# Antibody Fv variants against a bacterial acylphosphatase

Target, an acylphosphatase from the Terrabacteria group: MKRYYGIVSGRVQGVGFRYFCQYNALRLDLTGSVKNLSNGNVEFYIQGDESKILIFLDRIQRGDGRFIQVEDYQIKEMDPVLNEKGFGYY

Starting Fv: VH: QVQLVQSGAEVKKPGASVKVSCKAFGYTFTNYKIHWVRQAPGQGLEWVGWINADSGRTNYAQKFQGRVTMTRDTSISTAYMELSRLRSDDTAVYYCARDEDYLLYSNYLAYWGQGTMVTVSS VL: DIQMTQSPSSVSASVGDRVTIACRASQSVYVFLNWYQQRPGKAPQLLIYATDDLHSGVPSRFSGSGSGTDFTLTINSLQPEDFATYYCQQAQQGRFTFGGGTKLEIK

Computed backbone of the complex, before any changes:
Amino acid sequence: MKRYYGIVSGRVQGVGFRYFCQYNALRLDLTGSVKNLSNGNVEFYIQGDESKILIFLDRIQRGDGRFIQVEDYQIKEMDPVLNEKGFGYY
Amino acid sequence: QVQLVQSGAEVKKPGASVKVSCKAFGYTFTNYKIHWVRQAPGQGLEWVGWINADSGRTNYAQKFQGRVTMTRDTSISTAYMELSRLRSDDTAVYYCARDEDYLLYSNYLAYWGQGTMVTVSS
Amino acid sequence: DIQMTQSPSSVSASVGDRVTIACRASQSVYVFLNWYQQRPGKAPQLLIYATDDLHSGVPSRFSGSGSGTDFTLTINSLQPEDFATYYCQQAQQGRFTFGGGTKLEIK
Repeated sequence: MKRYYGIVSGRVQGVGFRYFCQYNALRLDLTGSVKNLSNGNVEFYIQGDESKILIFLDRIQRGDGRFIQVEDYQIKEMDPVLNEKGFGYY
Repeated sequence: QVQLVQSGAEVKKPGASVKVSCKAFGYTFTNYKIHWVRQAPGQGLEWVGWINADSGRTNYAQKFQGRVTMTRDTSISTAYMELSRLRSDDTAVYYCARDEDYLLYSNYLAYWGQGTMVTVSS
Repeated sequence: DIQMTQSPSSVSASVGDRVTIACRASQSVYVFLNWYQQRPGKAPQLLIYATDDLHSGVPSRFSGSGSGTDFTLTINSLQPEDFATYYCQQAQQGRFTFGGGTKLEIK
């Protein structure tokens, strides 16, 4: 069980990115959340099996092949949160 | 085991160009970015830019845009920084350093070259 | 680009002292703030990344804290080898900015 905090920049607001994150997280049995920030960046938490987290990170930084363009991201490991359910977006 | 070895000191006149090399050892060169950071005598650290060793894509600090060119040769695991139209205030030690930009590790410089002194004087 | 302000610009302290160094960003860098040590005549060395994660081999007397715009490097029980210049660094959107540095001198 691992948890990561991340900040993503690029063309990542108004292009379905938060839904894309949620979709991939749920398919990988990961929990967490994603949130648009007022400066155009996106903040996320992701928790679960590390091998699946790596797949999630690879998918979101590649985007959906349409309008999502991740230009940079930053990641920090955090202590896991007990009893987190689902993946919310805000 | 990771090592970055830079070319030797350079003395240049104003208006000339300089090209500094940075040869990488002990890791897969194309998996990481190489940054260039300079330090004028008695001064702080100043970021010049980076090159993605795989794609060749670059990002330059605004101050150097139009005067700096970063390249690499993947066949010899070597990065280069060329600075043109040199001025006396470009006198500095120029360092190369490896970015940790692999999925779970990003945006810090753990491995540094020994530095290359570039002196610009008339 | 994000401006990084370090304070103080220099500090004089004795072996065994606790020293703190501040770094302030002009806008939020979240928790993504790194610290470097540079000894005279040497290349910089990474001390701390992501606010409070010690780089391999860094003594536990070094610690970091902060978030957003305000960050602190702390050295507990200063040692003779700790006289050096310390730099903070941010990397939002892949663009690096260093603080102006803090020179630590041993009395």

The modelled site consists mainly of the target's β-strands, with an adjoining helix and loop. CDR-L1 covers target Y5, I7 and L37, CDR-L2 surrounds K76, CDR-L3 meets Q74, and CDR-H3 reaches Y4 and L54. Binder residues carry the prefix VH or VL and are numbered sequentially along each chain; unprefixed residues belong to the target.

All structures and binding effects here are computed and await experimental confirmation. Each trial modifies the incumbent, the best design so far, and is compared with it.

## Trial 1: VH L104→Y + VH S106→V + VL V31→G

VH L104 rests against target Y4 and L54, VH S106 grazes I75, and VL V31 contacts Y5 and K76. The predicted effect of replacing all three is strongly negative. No reliable pose emerges, possibly because two nonpolar contacts are disturbed at once.

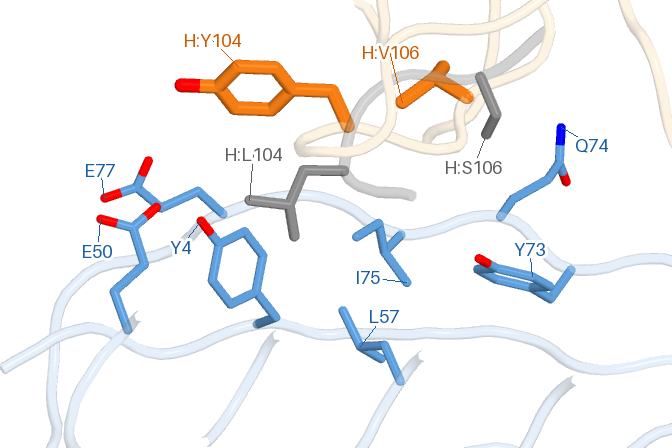
VH L104→Y + VH S106→V near target Y4, E50 and I75, with old side chains gray, new ones orange and target residues blue. These views use one predicted model apiece and draw its polar contacts as dashes; the discussion ignores those that don't recur across predictions.

## Trial 2: VH S106→T + VL Q93→D

Both original residues are peripheral: VH S106 lies by I75, and VL Q93 brushes S9, N41 and D72. The pair is predicted to be highly deleterious. The Fv cannot be placed with confidence; aspartate might repel target D72, but such light contacts do not explain the size of the loss.

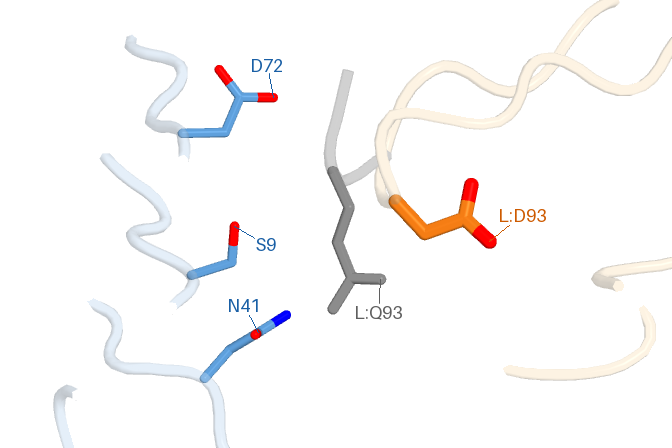
VL Q93→D with target S9, N41 and D72.

## Trial 3: VH L104→Q + VL F32→H + VL Q93→T

VL F32 spans Y5, I7, Q74, I75 and K76, while VH L104 covers Y4 and L54 and VL Q93 sits at the rim. This variant greatly underperforms in silico. Its pose is uncertain, plausibly because polar groups replace two hydrophobic anchors.

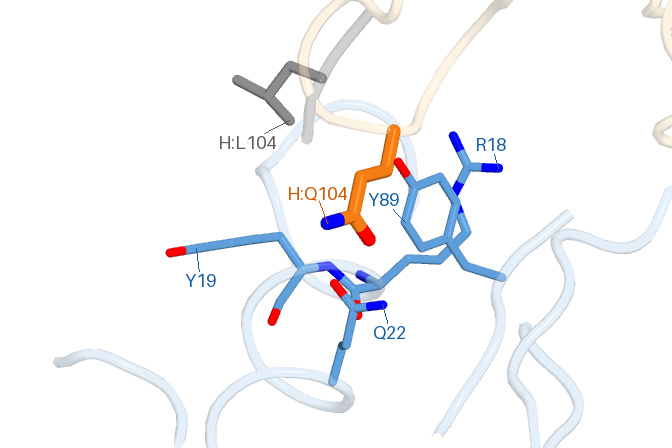
VH L104→Q with target R18, Y19 and Q22, the old binder overlaid on the new pose.

## Trial 4: VL Y30→V + VL F32→L

Smaller aliphatic residues replace the central VL F32 and its neighbor VL Y30, which lies on I7 and L37 and hydrogen-bonds to N39 and N41. The change is predicted to be severely damaging. No dependable binding mode remains, suggesting that one or both rings are needed to cover the sheet.

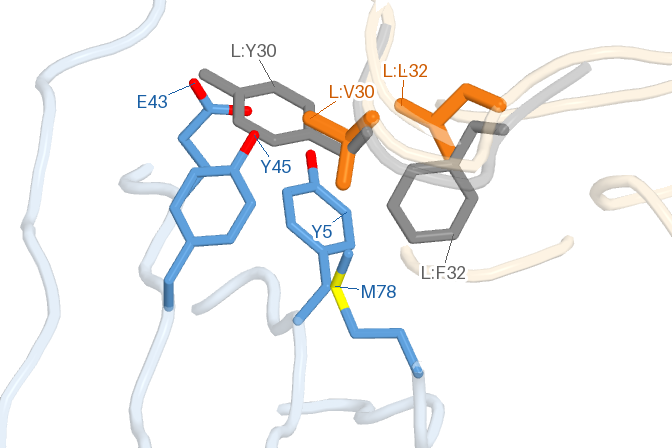
VL Y30→V + VL F32→L in an overlay with target Y5, E43 and Y45.

## Trial 5: VH L104→M + VL F32→Y

These conservative substitutions alter the leucine on Y4 and L54 and the phenylalanine over Y5, I7 and Q74 to K76. Their predicted effect is sharply negative, and the complex is poorly defined. The added hydroxyl may lack room, or flexible methionine may fit less snugly than leucine.

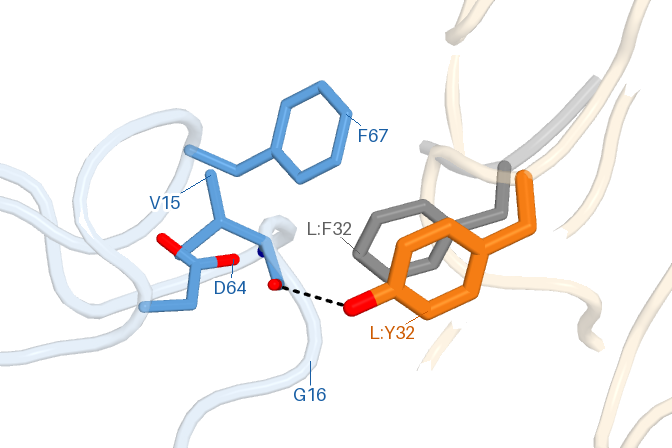
VL F32→Y in an overlay with target V15, D64 and F67.

## Trial 6: VL Y30→F + VL A50→E

VL Y30 hydrogen-bonds to N39 and N41, and VL A50 holds K76 through packing and a backbone hydrogen bond. In silico, the variant underperforms by a wide margin, with no trustworthy pose. Possible causes are the missing hydroxyl and crowding beside VL D52 and VL D53, which already form salt bridges with K76.

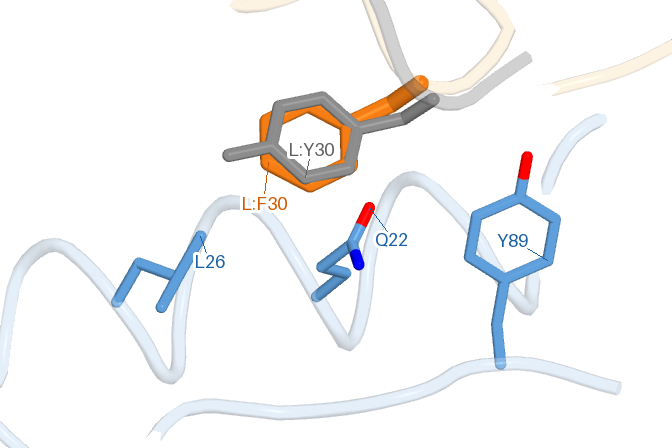
VL Y30→F in an overlay with target Q22, L26 and Y89.

## Trial 7: VH S106→G + VL F32→L

VH S106 only skims I75, whereas VL F32 lies across two target strands. Together the substitutions are predicted to be very deleterious. The pose is again unresolved, casting suspicion on the leucine shared with trial 4, although glycine could also loosen CDR-H3.

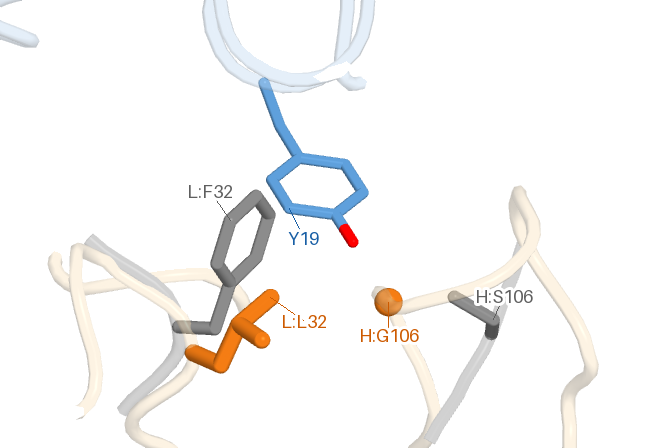
VL F32→L + VH S106→G in an overlay with target Y19.

## Trial 8: VH N107→Y + VL Y30→W + VL D53→T

VH N107 lightly contacts D72 and Q74, VL Y30 sits by L37 and N39, and VL D53 pairs with K76. A large negative effect is predicted. No convincing complex forms, perhaps because two bulkier rings must fit while a salt bridge is removed. The starting Fv remains the incumbent.

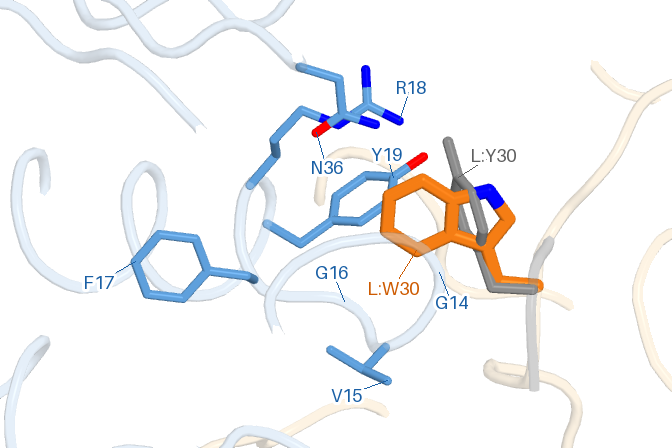
VL Y30→W in an overlay with target F17, R18 and Y19.

## Trial 9: VL A91→G + VL Q93→S

Two CDR-L3 residues shrink: VL A91, which grazes Q74, and VL Q93, near S9, N41 and D72. The pair is predicted to be beneficial and is carried forward.

The VL S93 backbone now hydrogen-bonds to D72. In CDR-H3, VH N107 also bonds to D72, the VH Y102 backbone bonds to Y73, and VH L103 meets D58. The smaller side chains may let both loops settle closer.

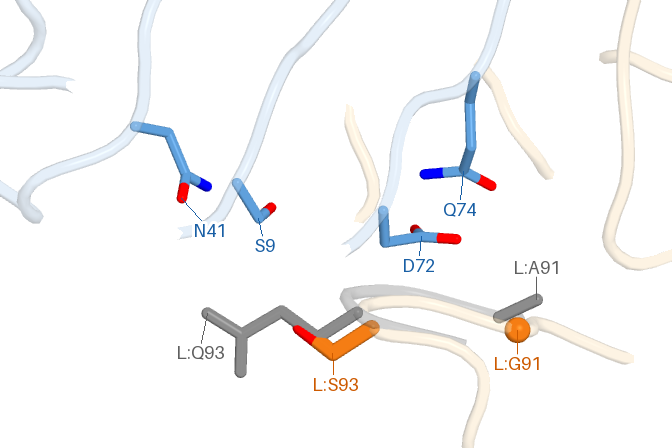
VL A91→G + VL Q93→S with target S9, N41, D72 and Q74.

## Trial 10: VL G91→A + VL Q92→A

VL G91 lies loosely against D72 and Q74, and VL Q92 hydrogen-bonds to Q74. The double alanine variant underperforms the new incumbent in silico.

Both alanines make backbone hydrogen bonds to Q74, and VL Y30 gains Y5. However, VH Y102 loses its bond to Y73, VH L103 leaves D58, and VH L104 leaves Y4. The heavy-chain losses appear to outweigh the gains.

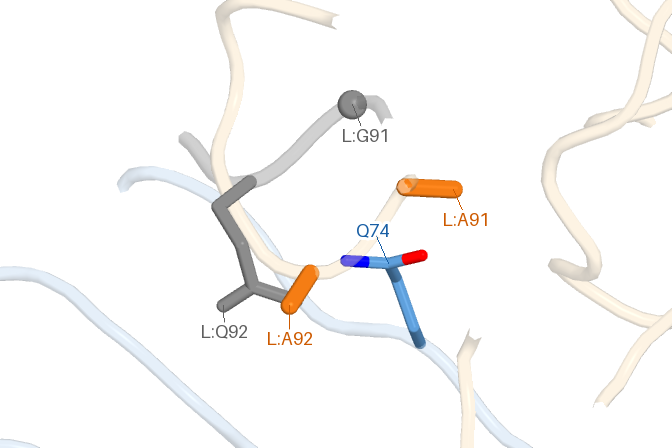
VL G91→A + VL Q92→A with target Q74.

## Trial 11: VH Y102→A + VL Q92→Y

VH Y102 hydrogen-bonds through its backbone to Y73, and VL Q92 bonds to Q74. Replacing them is predicted to be highly damaging and leaves no credible pose. Alanine could in principle keep a backbone bond, so lost loop support or excess bulk beside Q74 seems a likelier cause.

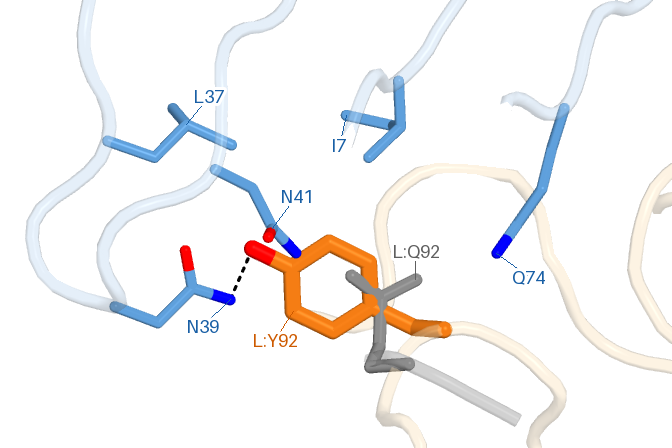
VL Q92→Y in an overlay with target I7, N41 and Q74.

## Trial 12: VH D101→G + VL Q92→A + VL S93→E

VH D101 has no persistent target contact, VL Q92 bonds to Q74, and the VL S93 backbone bonds to D72. The predicted effect is positive, and all three substitutions enter the incumbent.

VL A92 only brushes Q74, VL E93 rests on S9, and VL G94 takes over the backbone bond to D72, while VH Y102 loses its bond to Y73. These exchanges do not clearly explain the gain, though glycine might relax CDR-H3.

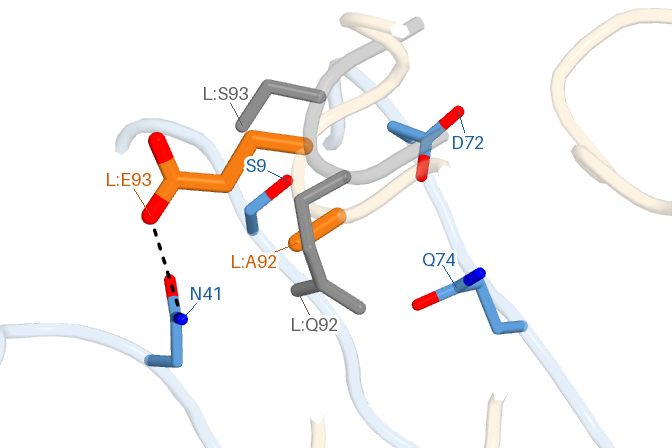
VL Q92→A + VL S93→E with target S9, D72 and Q74.

## Trial 13: VH Y105→R + VL G91→S

VH Y105 leans on Y73, and VL G91 makes marginal contact with D72 and Q74. This variant outperforms in silico and becomes the incumbent.

VH R105 merely grazes I75, but VL S91 forms a backbone hydrogen bond to Q74 and VH L104 extends its packing to E50. VL F32 gives up K76, and VL E93 gives up S9. Better seating of VH L104 may contribute, although neither substitution can be credited alone.

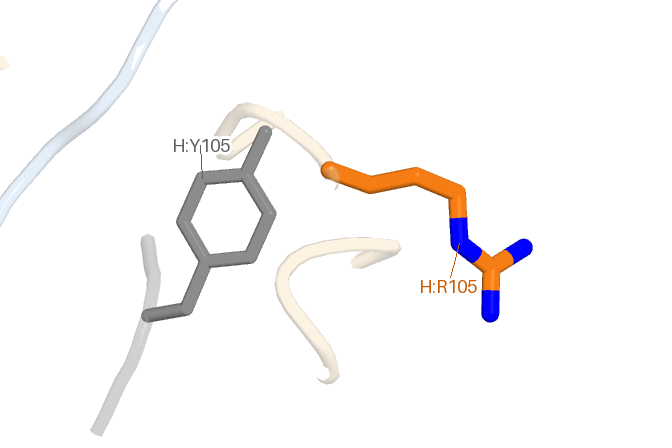
VH Y105→R in an overlay, with no target residue close enough to draw.

## Trial 14: VH L103→Y + VH R105→W + VL A50→Q

In the incumbent, VH L103 lies against L54, VH R105 skims I75, and VL A50 holds K76. The combination is predicted to be strongly deleterious.

VH W105 packs against and hydrogen-bonds to Y73, and VL Q50 keeps K76 while bonding to the I75 backbone. Yet VH Y103 disengages, VH L104 loses E50 and L54, and VL F32 loses I75. The new hydrogen bonds apparently cannot replace this packing.

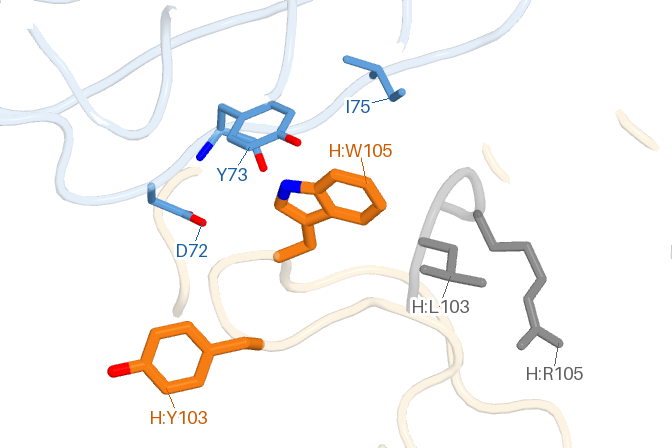
VH L103→Y + VH R105→W in an overlay with target D72, Y73 and I75.

## Trial 15: VH L103→T + VL A92→I

β-branched residues replace VH L103, on L54, and VL A92, at the edge of Q74. The predicted effect is markedly negative.

VH T103 makes no lasting contact, and VL I92 still only grazes Q74. VH N107 gains a backbone bond to Q74, but VH L104 loses Y4 and E50, and VH S106 loses its bond to the I75 backbone. Threonine may be too short to hold the loop against the helix.

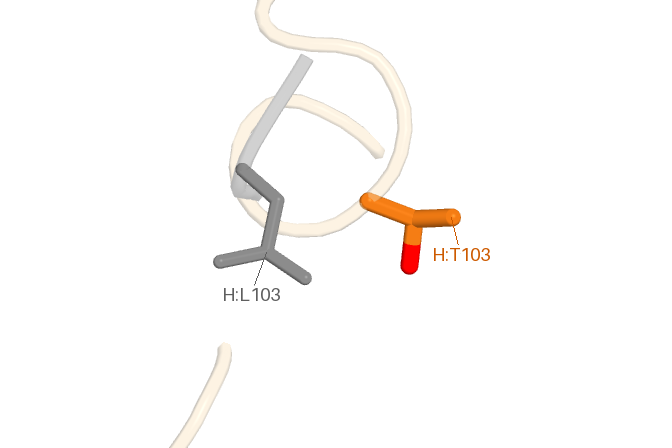
VH L103→T in an overlay, with no target residue close enough to draw.

## Trial 16: VH N107→S + VL S91→D

VH N107 lightly touches Y73 and Q74, and the VL S91 backbone bonds to Q74. These substitutions are predicted to be severely damaging.

VH S107 stays near Q74, VL D91 adds a second hydrogen bond to it, and VL Y30 gains Y5. Meanwhile, VH L103 leaves L54 and VH L104 leaves Y4 and E50, again suggesting that displacing the leucines is costly.

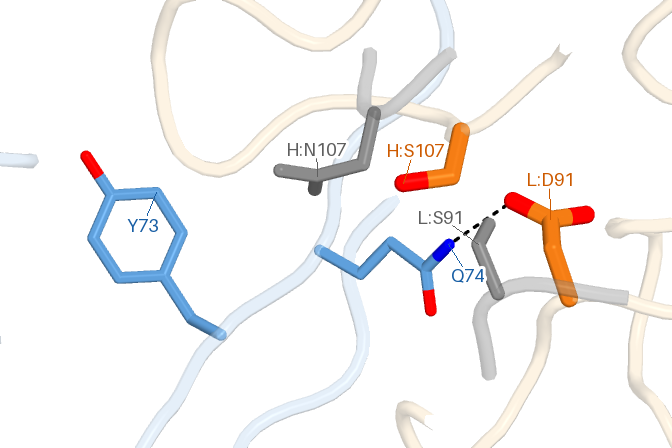
VH N107→S + VL S91→D with target Y73 and Q74.

## The final design

The best design is that of trial 13, which far outperforms the start in silico and has a confidently modelled interface. It carries VH D101→G + VH Y105→R + VL A91→S + VL Q92→A + VL Q93→E.

Final Fv: VH: QVQLVQSGAEVKKPGASVKVSCKAFGYTFTNYKIHWVRQAPGQGLEWVGWINADSGRTNYAQKFQGRVTMTRDTSISTAYMELSRLRSDDTAVYYCARDEGYLLRSNYLAYWGQGTMVTVSS VL: DIQMTQSPSSVSASVGDRVTIACRASQSVYVFLNWYQQRPGKAPQLLIYATDDLHSGVPSRFSGSGSGTDFTLTINSLQPEDFATYYCQQSAEGRFTFGGGTKLEIK

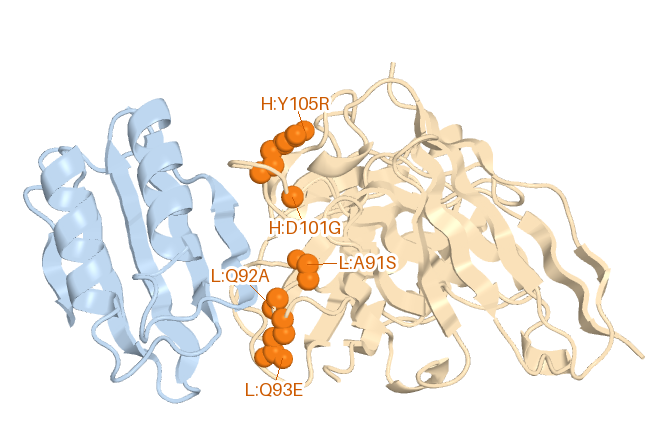
The final complex, with the target pale blue, the binder pale orange and side chains that differ from the start as orange spheres.

## What the predictions favor

On the sheet, the predictions favor aromatic and nonpolar cover: VL Y30 over I7 and L37 with hydrogen bonds to N39 and N41, VL V31 on Y5, and VL F32 across Y5, I7, Q74 and I75. Target K76 suits a small VL A50 flanked by acidic VL D52 and VL D53. At the helix, VH L103 and VH L104 supply aliphatic packing around L54, while VH S106 bonds to the nearby I75 backbone. Near Q74, small residues at VL 91 and VL 92 do well in some combinations, though alanine at both does not.

Because every trial combines substitutions, these positional preferences are inferences. The predictions argue against altering the CDR-L1 rings, even conservatively, against bulky hydrophobic residues at VL 92, and against gaining hydrogen bonds along Y73 to I75 at the expense of the CDR-H3 leucine packing.